The binder covers a patch of strands and neighbouring loops on a putative bacteriophage related protein from Lactobacillaceae. The strands present a mixture of hydrophobic and polar side chains, while the loops are rich in charged ones. The binder is a nanobody of 119 residues.

Target sequence: MEPIFALKWLKLLVSENKFLLVKRKASHASPVTKEMVKLIVNDLSMKDFVKSEKDRDFPNEYVWIYETTFRIKYYIKFKFINKGQEILFISFHEALY

Starting nanobody: EVQLVESGGGLVQPGGSLRLSCAASGFTFEDYDMSWVRQAPGKGLEWIGRIYLNDITLYNPSLKSLVTISRDNSKNTLYLQMNSLRAEDTATYYCARHGPGGSNEPDIWGQGTTVTVSS

The predicted pose of the binder on its target:
Amino acid sequence: MEPIFALKWLKLLVSENKFLLVKRKASHASPVTKEMVKLIVNDLSMKDFVKSEKDRDFPNEYVWIYETTFRIKYYIKFKFINKGQEILFISFHEALY
Amino acid sequence: EVQLVESGGGLVQPGGSLRLSCAASGFTFEDYDMSWVRQAPGKGLEWIGRIYLNDITLYNPSLKSLVTISRDNSKNTLYLQMNSLRAEDTATYYCARHGPGGSNEPDIWGQGTTVTVSS
């Protein structure tokens, strides 16, 4: 799947609330709300794309990594789940370094 | 110091159910993604599923109807519930901890527990 098509699909699914967030603990980072996810994803472009890599647990699946600045810098790692009908955000948090 | 210890394996009849446990020690259990992996005799590793923080769980599609992964953070324990077991489910079952920050790579493995499905 080309990164530009993955980005368009991400935006569609997020706009339809078809996503899950893994809630990672951070003692000094503000938690990202579902509303913030929608705003930040809407603003993503291919300039924010870092890489895609194979998911080692499920070798026919890919993990997508973005970094973007939306007031602060965010690290975003996601994959498509449920036969491409839903997003799992494995990481969505302030980039601390 | 960091350990994963699986238990609950043994002999089970076809059609039976079994719950495996993985006791974790030496780290903050609730901060890590965890996986179950199995290896049948003479075969390679087969990923069963991964449980993320806040209990979001993904499964190997070929196994999804047969297994359930859960965790109890108060007991530092990961569980694998297996149902409707068949001879092909005979394997050594391992739990694994993924590296920090949602790493795709396990960094700690248990010793495994053996499940034998036989009449």

All structures and binding outcomes here are computed predictions, and none has been measured in an experiment. Residues are numbered sequentially along each chain, with no antibody numbering scheme. Each mutant is made from the best design so far, called the template, and compared with it.

## N104D

Binder Asn104, in CDR3, rests against target Arg56. In which direction does N104D push predicted binding?

Downward, so Asn104 stays. An aspartate beside an arginine looks attractive, but the mutant cannot be placed reliably on the target, and no contacts explain the loss. One possibility is repulsion from the acidic residues flanking target Arg56.

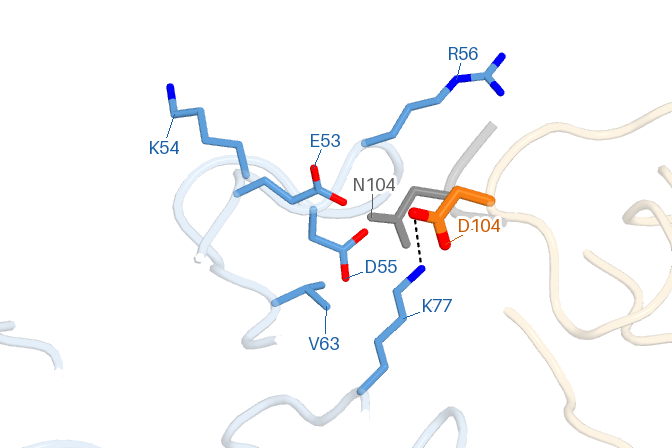
N104D near target Asp55, Arg56 and Lys77, with the old side chain gray, the new one orange and target residues blue. The close-ups each come from a single predicted structure, whose polar contacts are dashed; the text goes by what most predictions agree on, which may be fewer bonds.

## P106Y

Binder Pro106, also in CDR3, has no lasting contact with the target. Should P106Y be considered a downgrade from the template?

No, it is a predicted upgrade, and it becomes the template. Tyr106 lies against target Arg56 and hydrogen-bonds to target Asp57. Elsewhere, binder Trp47 gains contact with target Phe58, while binder Arg50 loses its salt bridge to Asp57. Tyrosine probably suits this loop by offering both a flat ring for the arginine and a hydroxyl for the carboxylate.

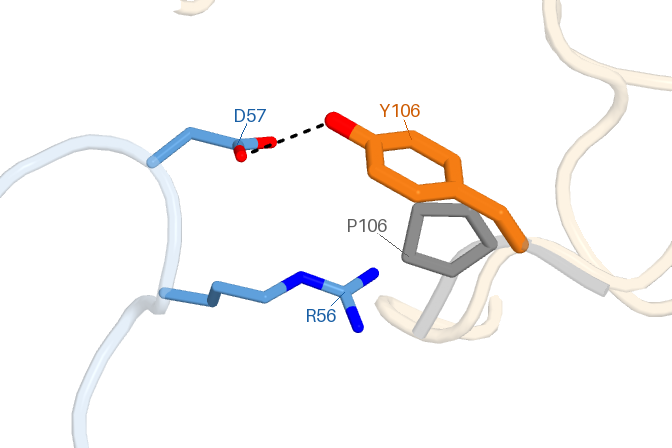
P106Y beside target Arg56 and Asp57.

## Y52R

Binder Tyr52, in CDR2, sits on target Val22, Leu88 and Ile90. How does the Y52R mutant compare with the template in predicted affinity?

It falls far short and is discarded. No dependable bound arrangement emerges, so the reason must be inferred from what is removed: a broad ring covering hydrophobic side chains, for which a flexible, charged arginine is a poor substitute.

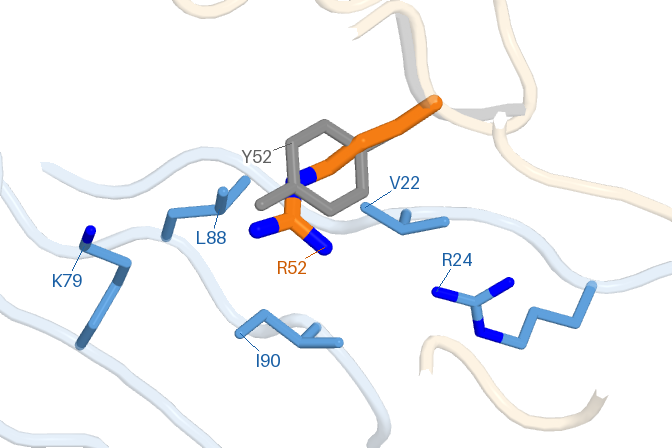
Y52R laid onto the earlier design's pose, with target Val22, Arg24, Lys79, Leu88 and Ile90.

## N54Q

Binder Asn54, in CDR2, hydrogen-bonds to the backbone of target Leu21 and Lys23 and leans on Lys23. Does the N54Q mutant gain or lose affinity?

It gains predicted affinity, and the edit joins P106Y in the template. Gln54 keeps its hydrogen bond and packing with Lys23 but gives up the bond to Leu21. The contacts alone do not explain the gain, though the longer amide may reach the backbone with less strain.

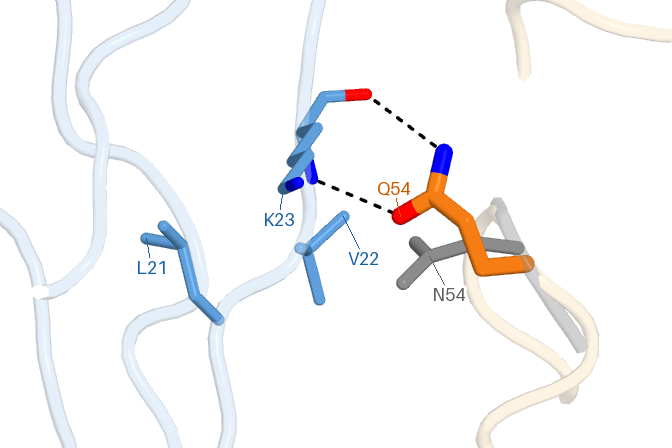
N54Q alongside target Leu21, Val22 and Lys23.

## I56V

Binder Ile56, in CDR2, nestles among target Leu20, Val22 and Leu88. What is your best estimate: does I56V strengthen, weaken or preserve binding?

It weakens binding, by this prediction, and Ile56 is kept. Valine still meets Leu88 but no longer reaches Leu20 or Val22. Isoleucine's extra carbon appears to be needed to span this hydrophobic patch.

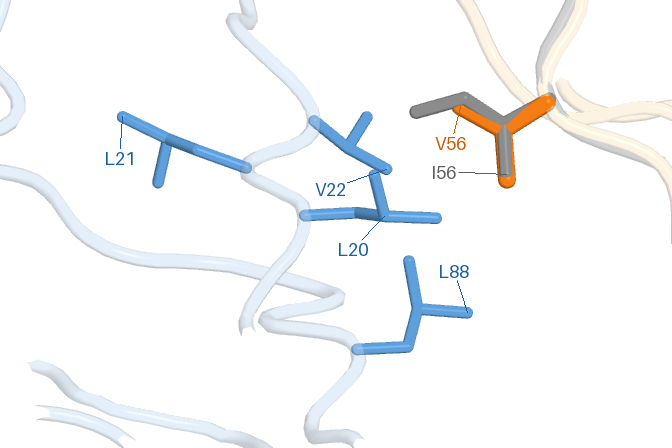
I56V with target Leu20, Leu21, Val22 and Leu88.

## G101N

Binder Gly101, in CDR3, hydrogen-bonds through its backbone to target Ser91. Which way does G101N move predicted binding?

It stays about where it is, and the template is unchanged. Asn101 keeps the backbone bond, adds hydrogen bonds to target Ser91 and His93, and rests on His93. Binder Leu58 also picks up target Leu88. The new polar contacts may do little more than repay the cost of displacing water.

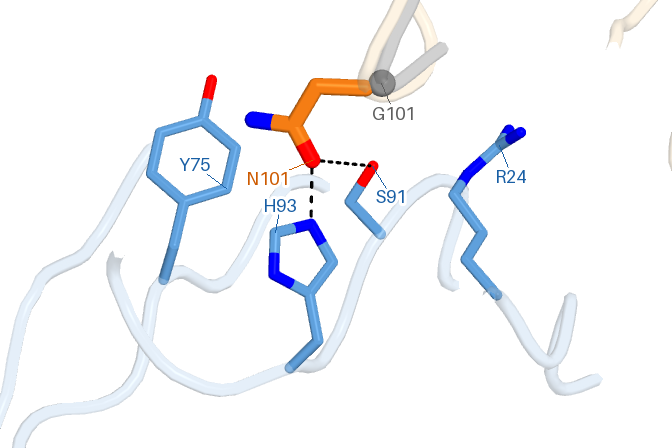
G101N near target Arg24, Tyr75, Ser91 and His93.

## Q54G

Binder Gln54 lies against target Lys23 and hydrogen-bonds to its backbone. Would you count Q54G as a downgrade?

Yes, it is a predicted downgrade, so Gln54 remains. Glycine keeps no consistent hold on the target. Both asparagine and glutamine reach the Lys23 backbone, which suggests that an amide side chain is useful here. Glycine may also loosen the loop.

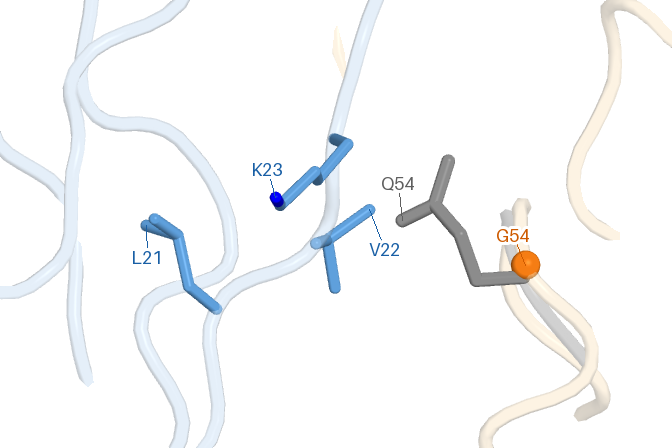
Q54G beside target Leu21, Val22 and Lys23.

## D33E

Binder Asp33, in CDR1, forms a salt bridge with target Arg24. How does the affinity of the D33E mutant compare with the template's?

It is predicted to fall short, and the edit is dropped. Glu33 still pairs with Arg24, and binder Leu58 gains contact with target Leu88, but the backbone bond from binder Gly101 to target Ser91 disappears. Accommodating the longer acid may shift the binder enough to disturb that bond.

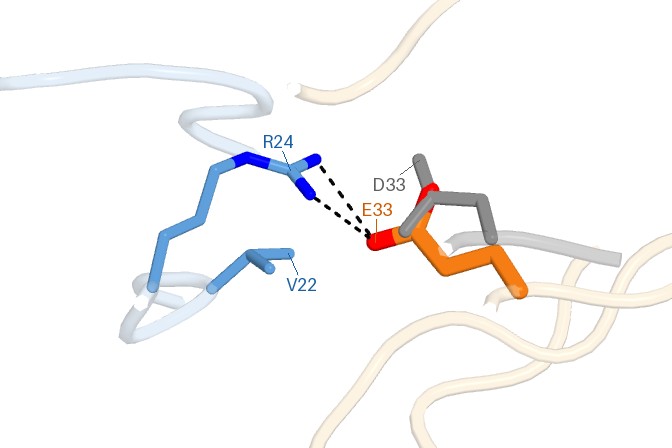
D33E with target Val22 and Arg24.

## D31Q

Binder Asp31, in CDR1, lies against target Lys25 and forms a salt bridge with it. Does D31Q gain or lose affinity for the target?

Neither: predicted affinity is roughly conserved, and the template keeps Asp31. Gln31 only grazes Lys25, while binder Leu58 gains contact with target Leu88. The salt bridge seems to be worth little, as is common for charge pairs that water can reach.

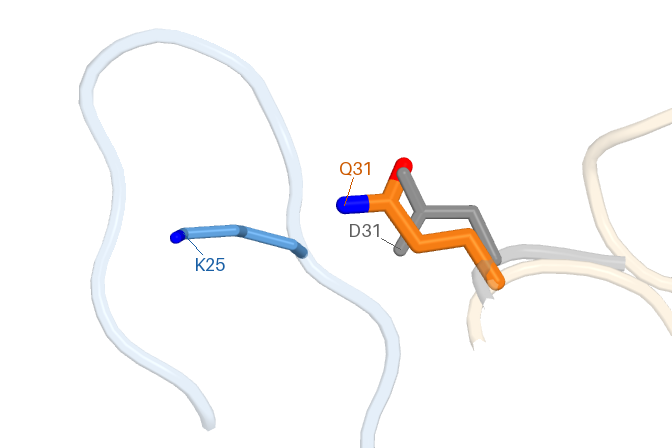
D31Q next to target Lys25.

## Y59F

Binder Tyr59, in CDR2, makes only glancing contact with target Phe58. Do you expect Y59F to strengthen, weaken or preserve binding?

It preserves binding, by this prediction, and is not adopted. Phe59 is just as marginal to the interface, so the missing hydroxyl probably has no part in recognizing the target.

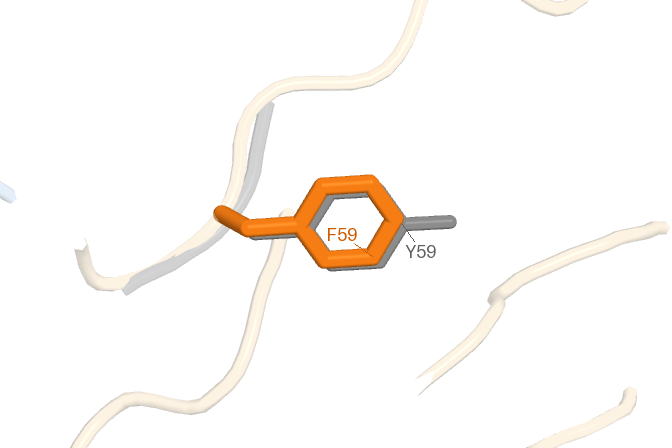
Y59F, with no target residue close enough to be drawn.

## E30W

Binder Glu30, in CDR1, pairs with target Lys25 in the starting model but only brushes it in this one. In which direction does E30W push predicted binding?

Nowhere to speak of, and Glu30 stays. Trp30 finds no stable partner, binder Asp31 loses its salt bridge to Lys25, and binder Leu58 gains contact with target Leu88. As with D31Q, pairing with Lys25 appears dispensable.

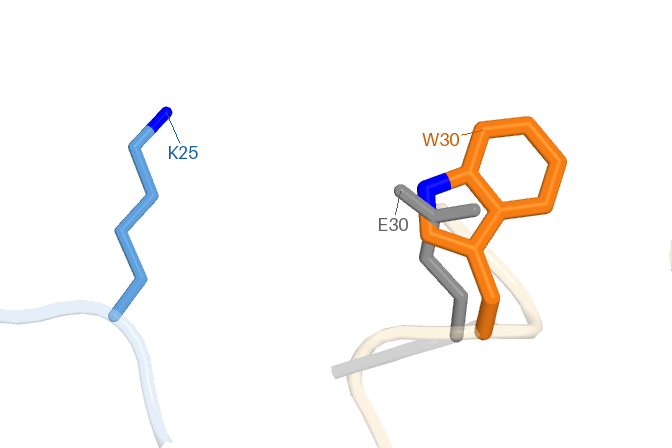
E30W near target Lys25.

## S103D

Binder Ser103, in CDR3, is only just within reach of target Lys77. Is S103D a step down from the template?

No, the prediction is essentially a lateral move, and Ser103 is retained. Asp103 likewise skims Lys77 without forming a salt bridge. An opposite charge nearby seems to add little unless the side chains actually meet.

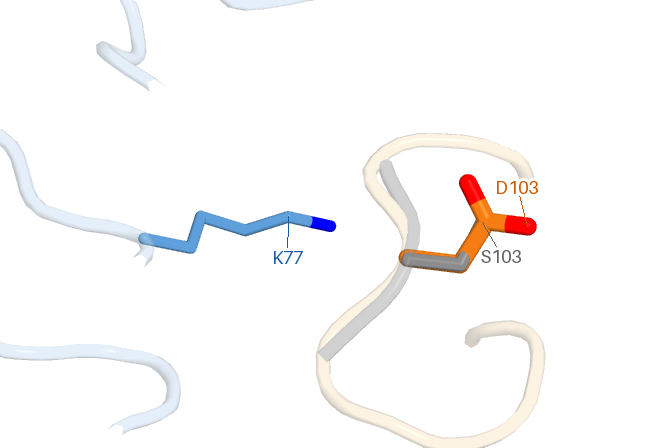
S103D beside target Lys77.

## H98Y

Binder His98, in CDR3, makes faint contact with target Arg56 and Asp57. How does the H98Y mutant measure up to the template in predicted affinity?

It outperforms the template and replaces it, carrying P106Y and N54Q along. Tyr98 presses against Asp57 and hydrogen-bonds to it. The longer side chain probably closes a gap that histidine leaves, bringing another donor to the aspartate that binder Tyr106 already engages.

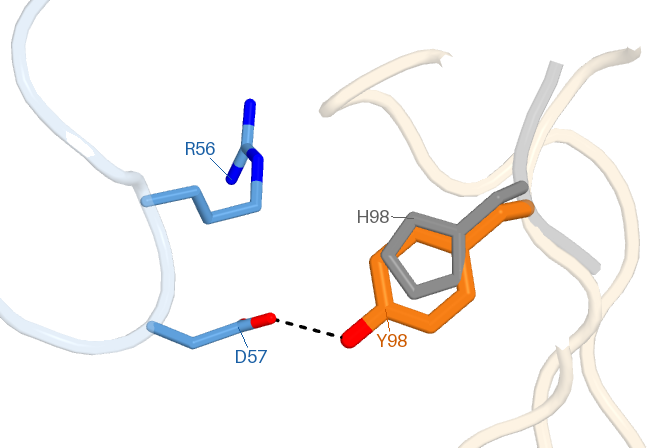
H98Y with target Arg56 and Asp57.

## Y52V

In the new template, binder Tyr52 still covers target Val22, Leu88 and Ile90. Does the Y52V mutant gain or lose affinity?

It loses a great deal of predicted affinity and is set aside. Its position on the target is too uncertain for contacts to be read. Valine is hydrophobic but short, so this result and Y52R together suggest that the site needs breadth as well as nonpolar character.

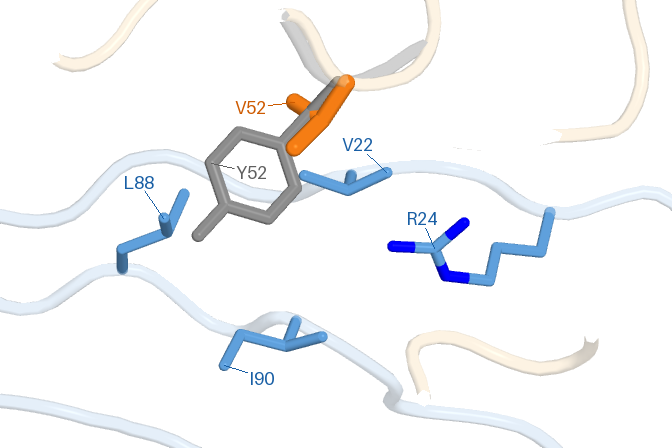
Y52V near target Val22, Arg24, Leu88 and Ile90.

## L58I

Binder Leu58, in CDR2, touches target Phe58, Lys79 and Ile81. By your estimate, does L58I strengthen, weaken or preserve binding?

Predicted binding is preserved, and the template keeps leucine. Ile58 holds on to target Phe58 and Ile81 but loses Lys79, and binder Ile56 slips off target Leu88. The position seems to tolerate a differently branched hydrophobic side chain of the same size.

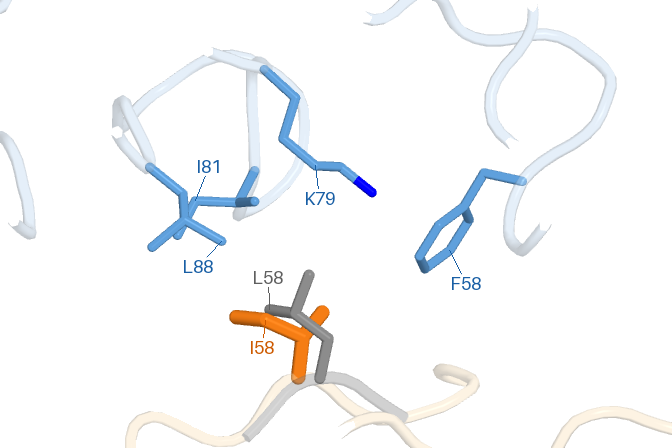
L58I among target Phe58, Lys79, Ile81 and Leu88.

## G101K

Binder Gly101 still makes its backbone hydrogen bond to target Ser91. Where does G101K send predicted binding?

It stays put, and so does Gly101 in the template. Lys101 keeps the backbone bond and lies along target His93. Glycine, asparagine and lysine all make this bond and fare alike, which suggests that the backbone matters more here than the side chain.

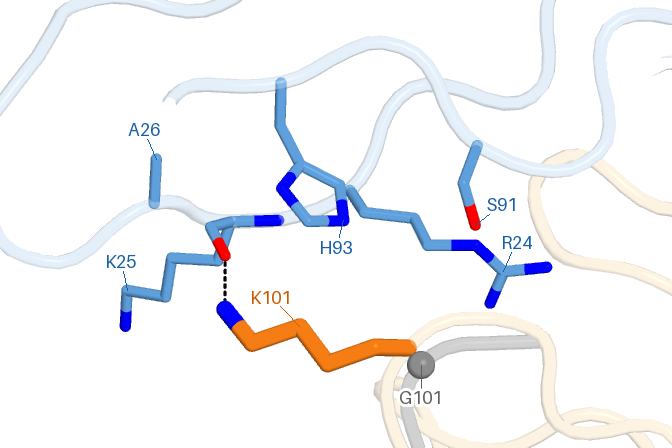
G101K with target Arg24, Lys25, Ala26, Ser91 and His93.

## Y52L

The ring of binder Tyr52 spans target Val22, Leu88 and Ile90. Should the Y52L mutant be regarded as a downgrade?

Yes, a large predicted downgrade, and Tyr52 stays. Leu52 reaches only Val22, and binder Leu58 comes away from target Lys79 and Ile81. Like arginine and valine, leucine lacks the broad ring, which probably covers the patch and helps seat the neighbouring part of CDR2.

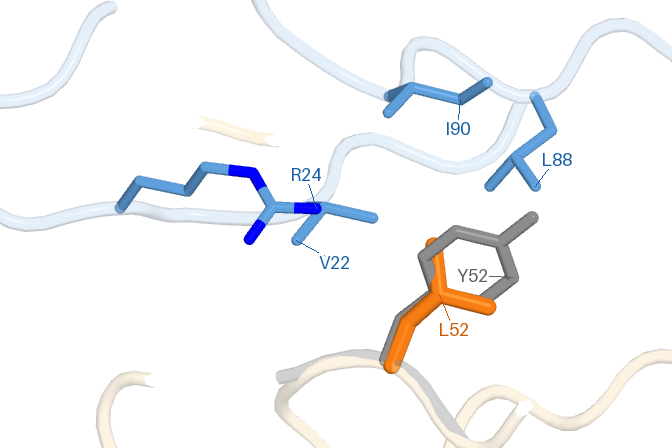
Y52L beside target Val22, Arg24, Leu88 and Ile90.

## R50D

Binder Arg50, in CDR2, lies close to the like charge of target Arg24, and in the current template's model it again forms a salt bridge with target Asp57. How does the R50D mutant compare in predicted affinity?

It falls far short of the template, which keeps Arg50. Asp50 pairs with target Arg56 but brings a negative charge close to Asp57. Binder Tyr52 gains a hydrogen bond to target Lys79 and leaves target Ile90, while binder Leu58 loses target Phe58 and Lys79. The reversed charge probably repels Asp57 and unsettles the hydrophobic packing, at a cost the new salt bridge cannot cover.

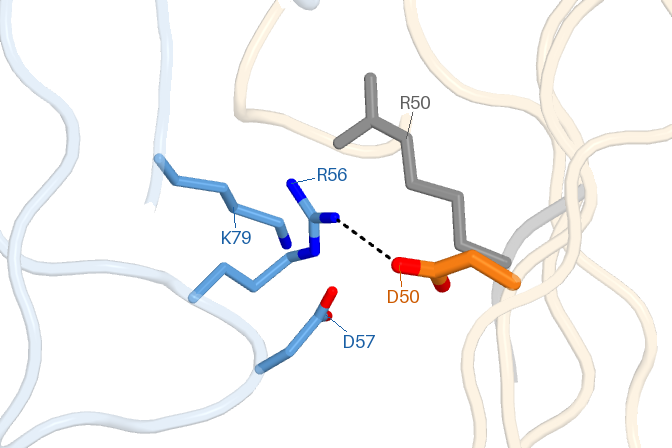
R50D with target Arg56, Asp57 and Lys79.

## The final design and what the target wants

The best design carries N54Q, H98Y and P106Y. It is predicted to bind far better than the starting nanobody, and its interface is modelled with confidence.

Final sequence: EVQLVESGGGLVQPGGSLRLSCAASGFTFEDYDMSWVRQAPGKGLEWIGRIYLQDITLYNPSLKSLVTISRDNSKNTLYLQMNSLRAEDTATYYCARYGPGGSNEYDIWGQGTTVTVSS

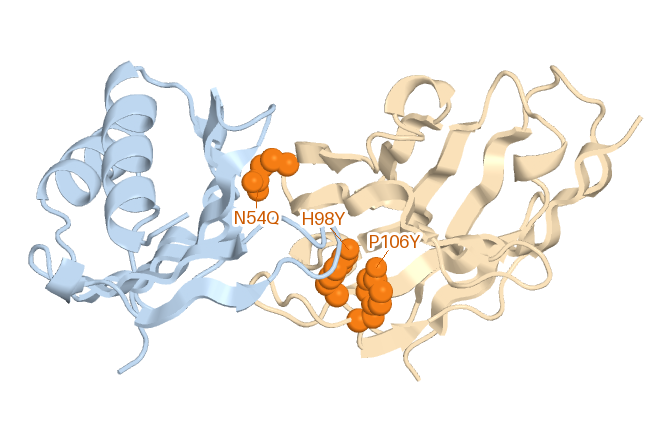
The whole final complex, with the target pale blue, the binder pale orange and the side chains that differ from the start as orange spheres.

The predictions favor a binder that covers the target's hydrophobic residues with CDR2. Binder position 52 wants tyrosine over target Val22, Leu88 and Ile90, since arginine, valine and leucine are all heavily penalized. Position 56 prefers the reach of isoleucine to valine, while position 58 accepts leucine or isoleucine. At position 54, an amide that meets the backbone of target Lys23 is favored, glutamine more than asparagine.

They also favor close engagement of the target loop bearing Arg56 and Asp57. Tyrosines at binder positions 98 and 106 each improve predicted binding, combining packing with a hydrogen bond to Asp57, and binder Arg50 supplies a complementary charge. Opposite target Arg24, binder position 33 does better with aspartate than with glutamate.

The predicted penalties come from shrinking the side chains at binder positions 52, 54 and 56, lengthening the acid at 33, and placing aspartate at 50 or 104. The edits tried at binder positions 30, 31, 59, 101 and 103 make little difference, so these appear to be the places with most room for variation.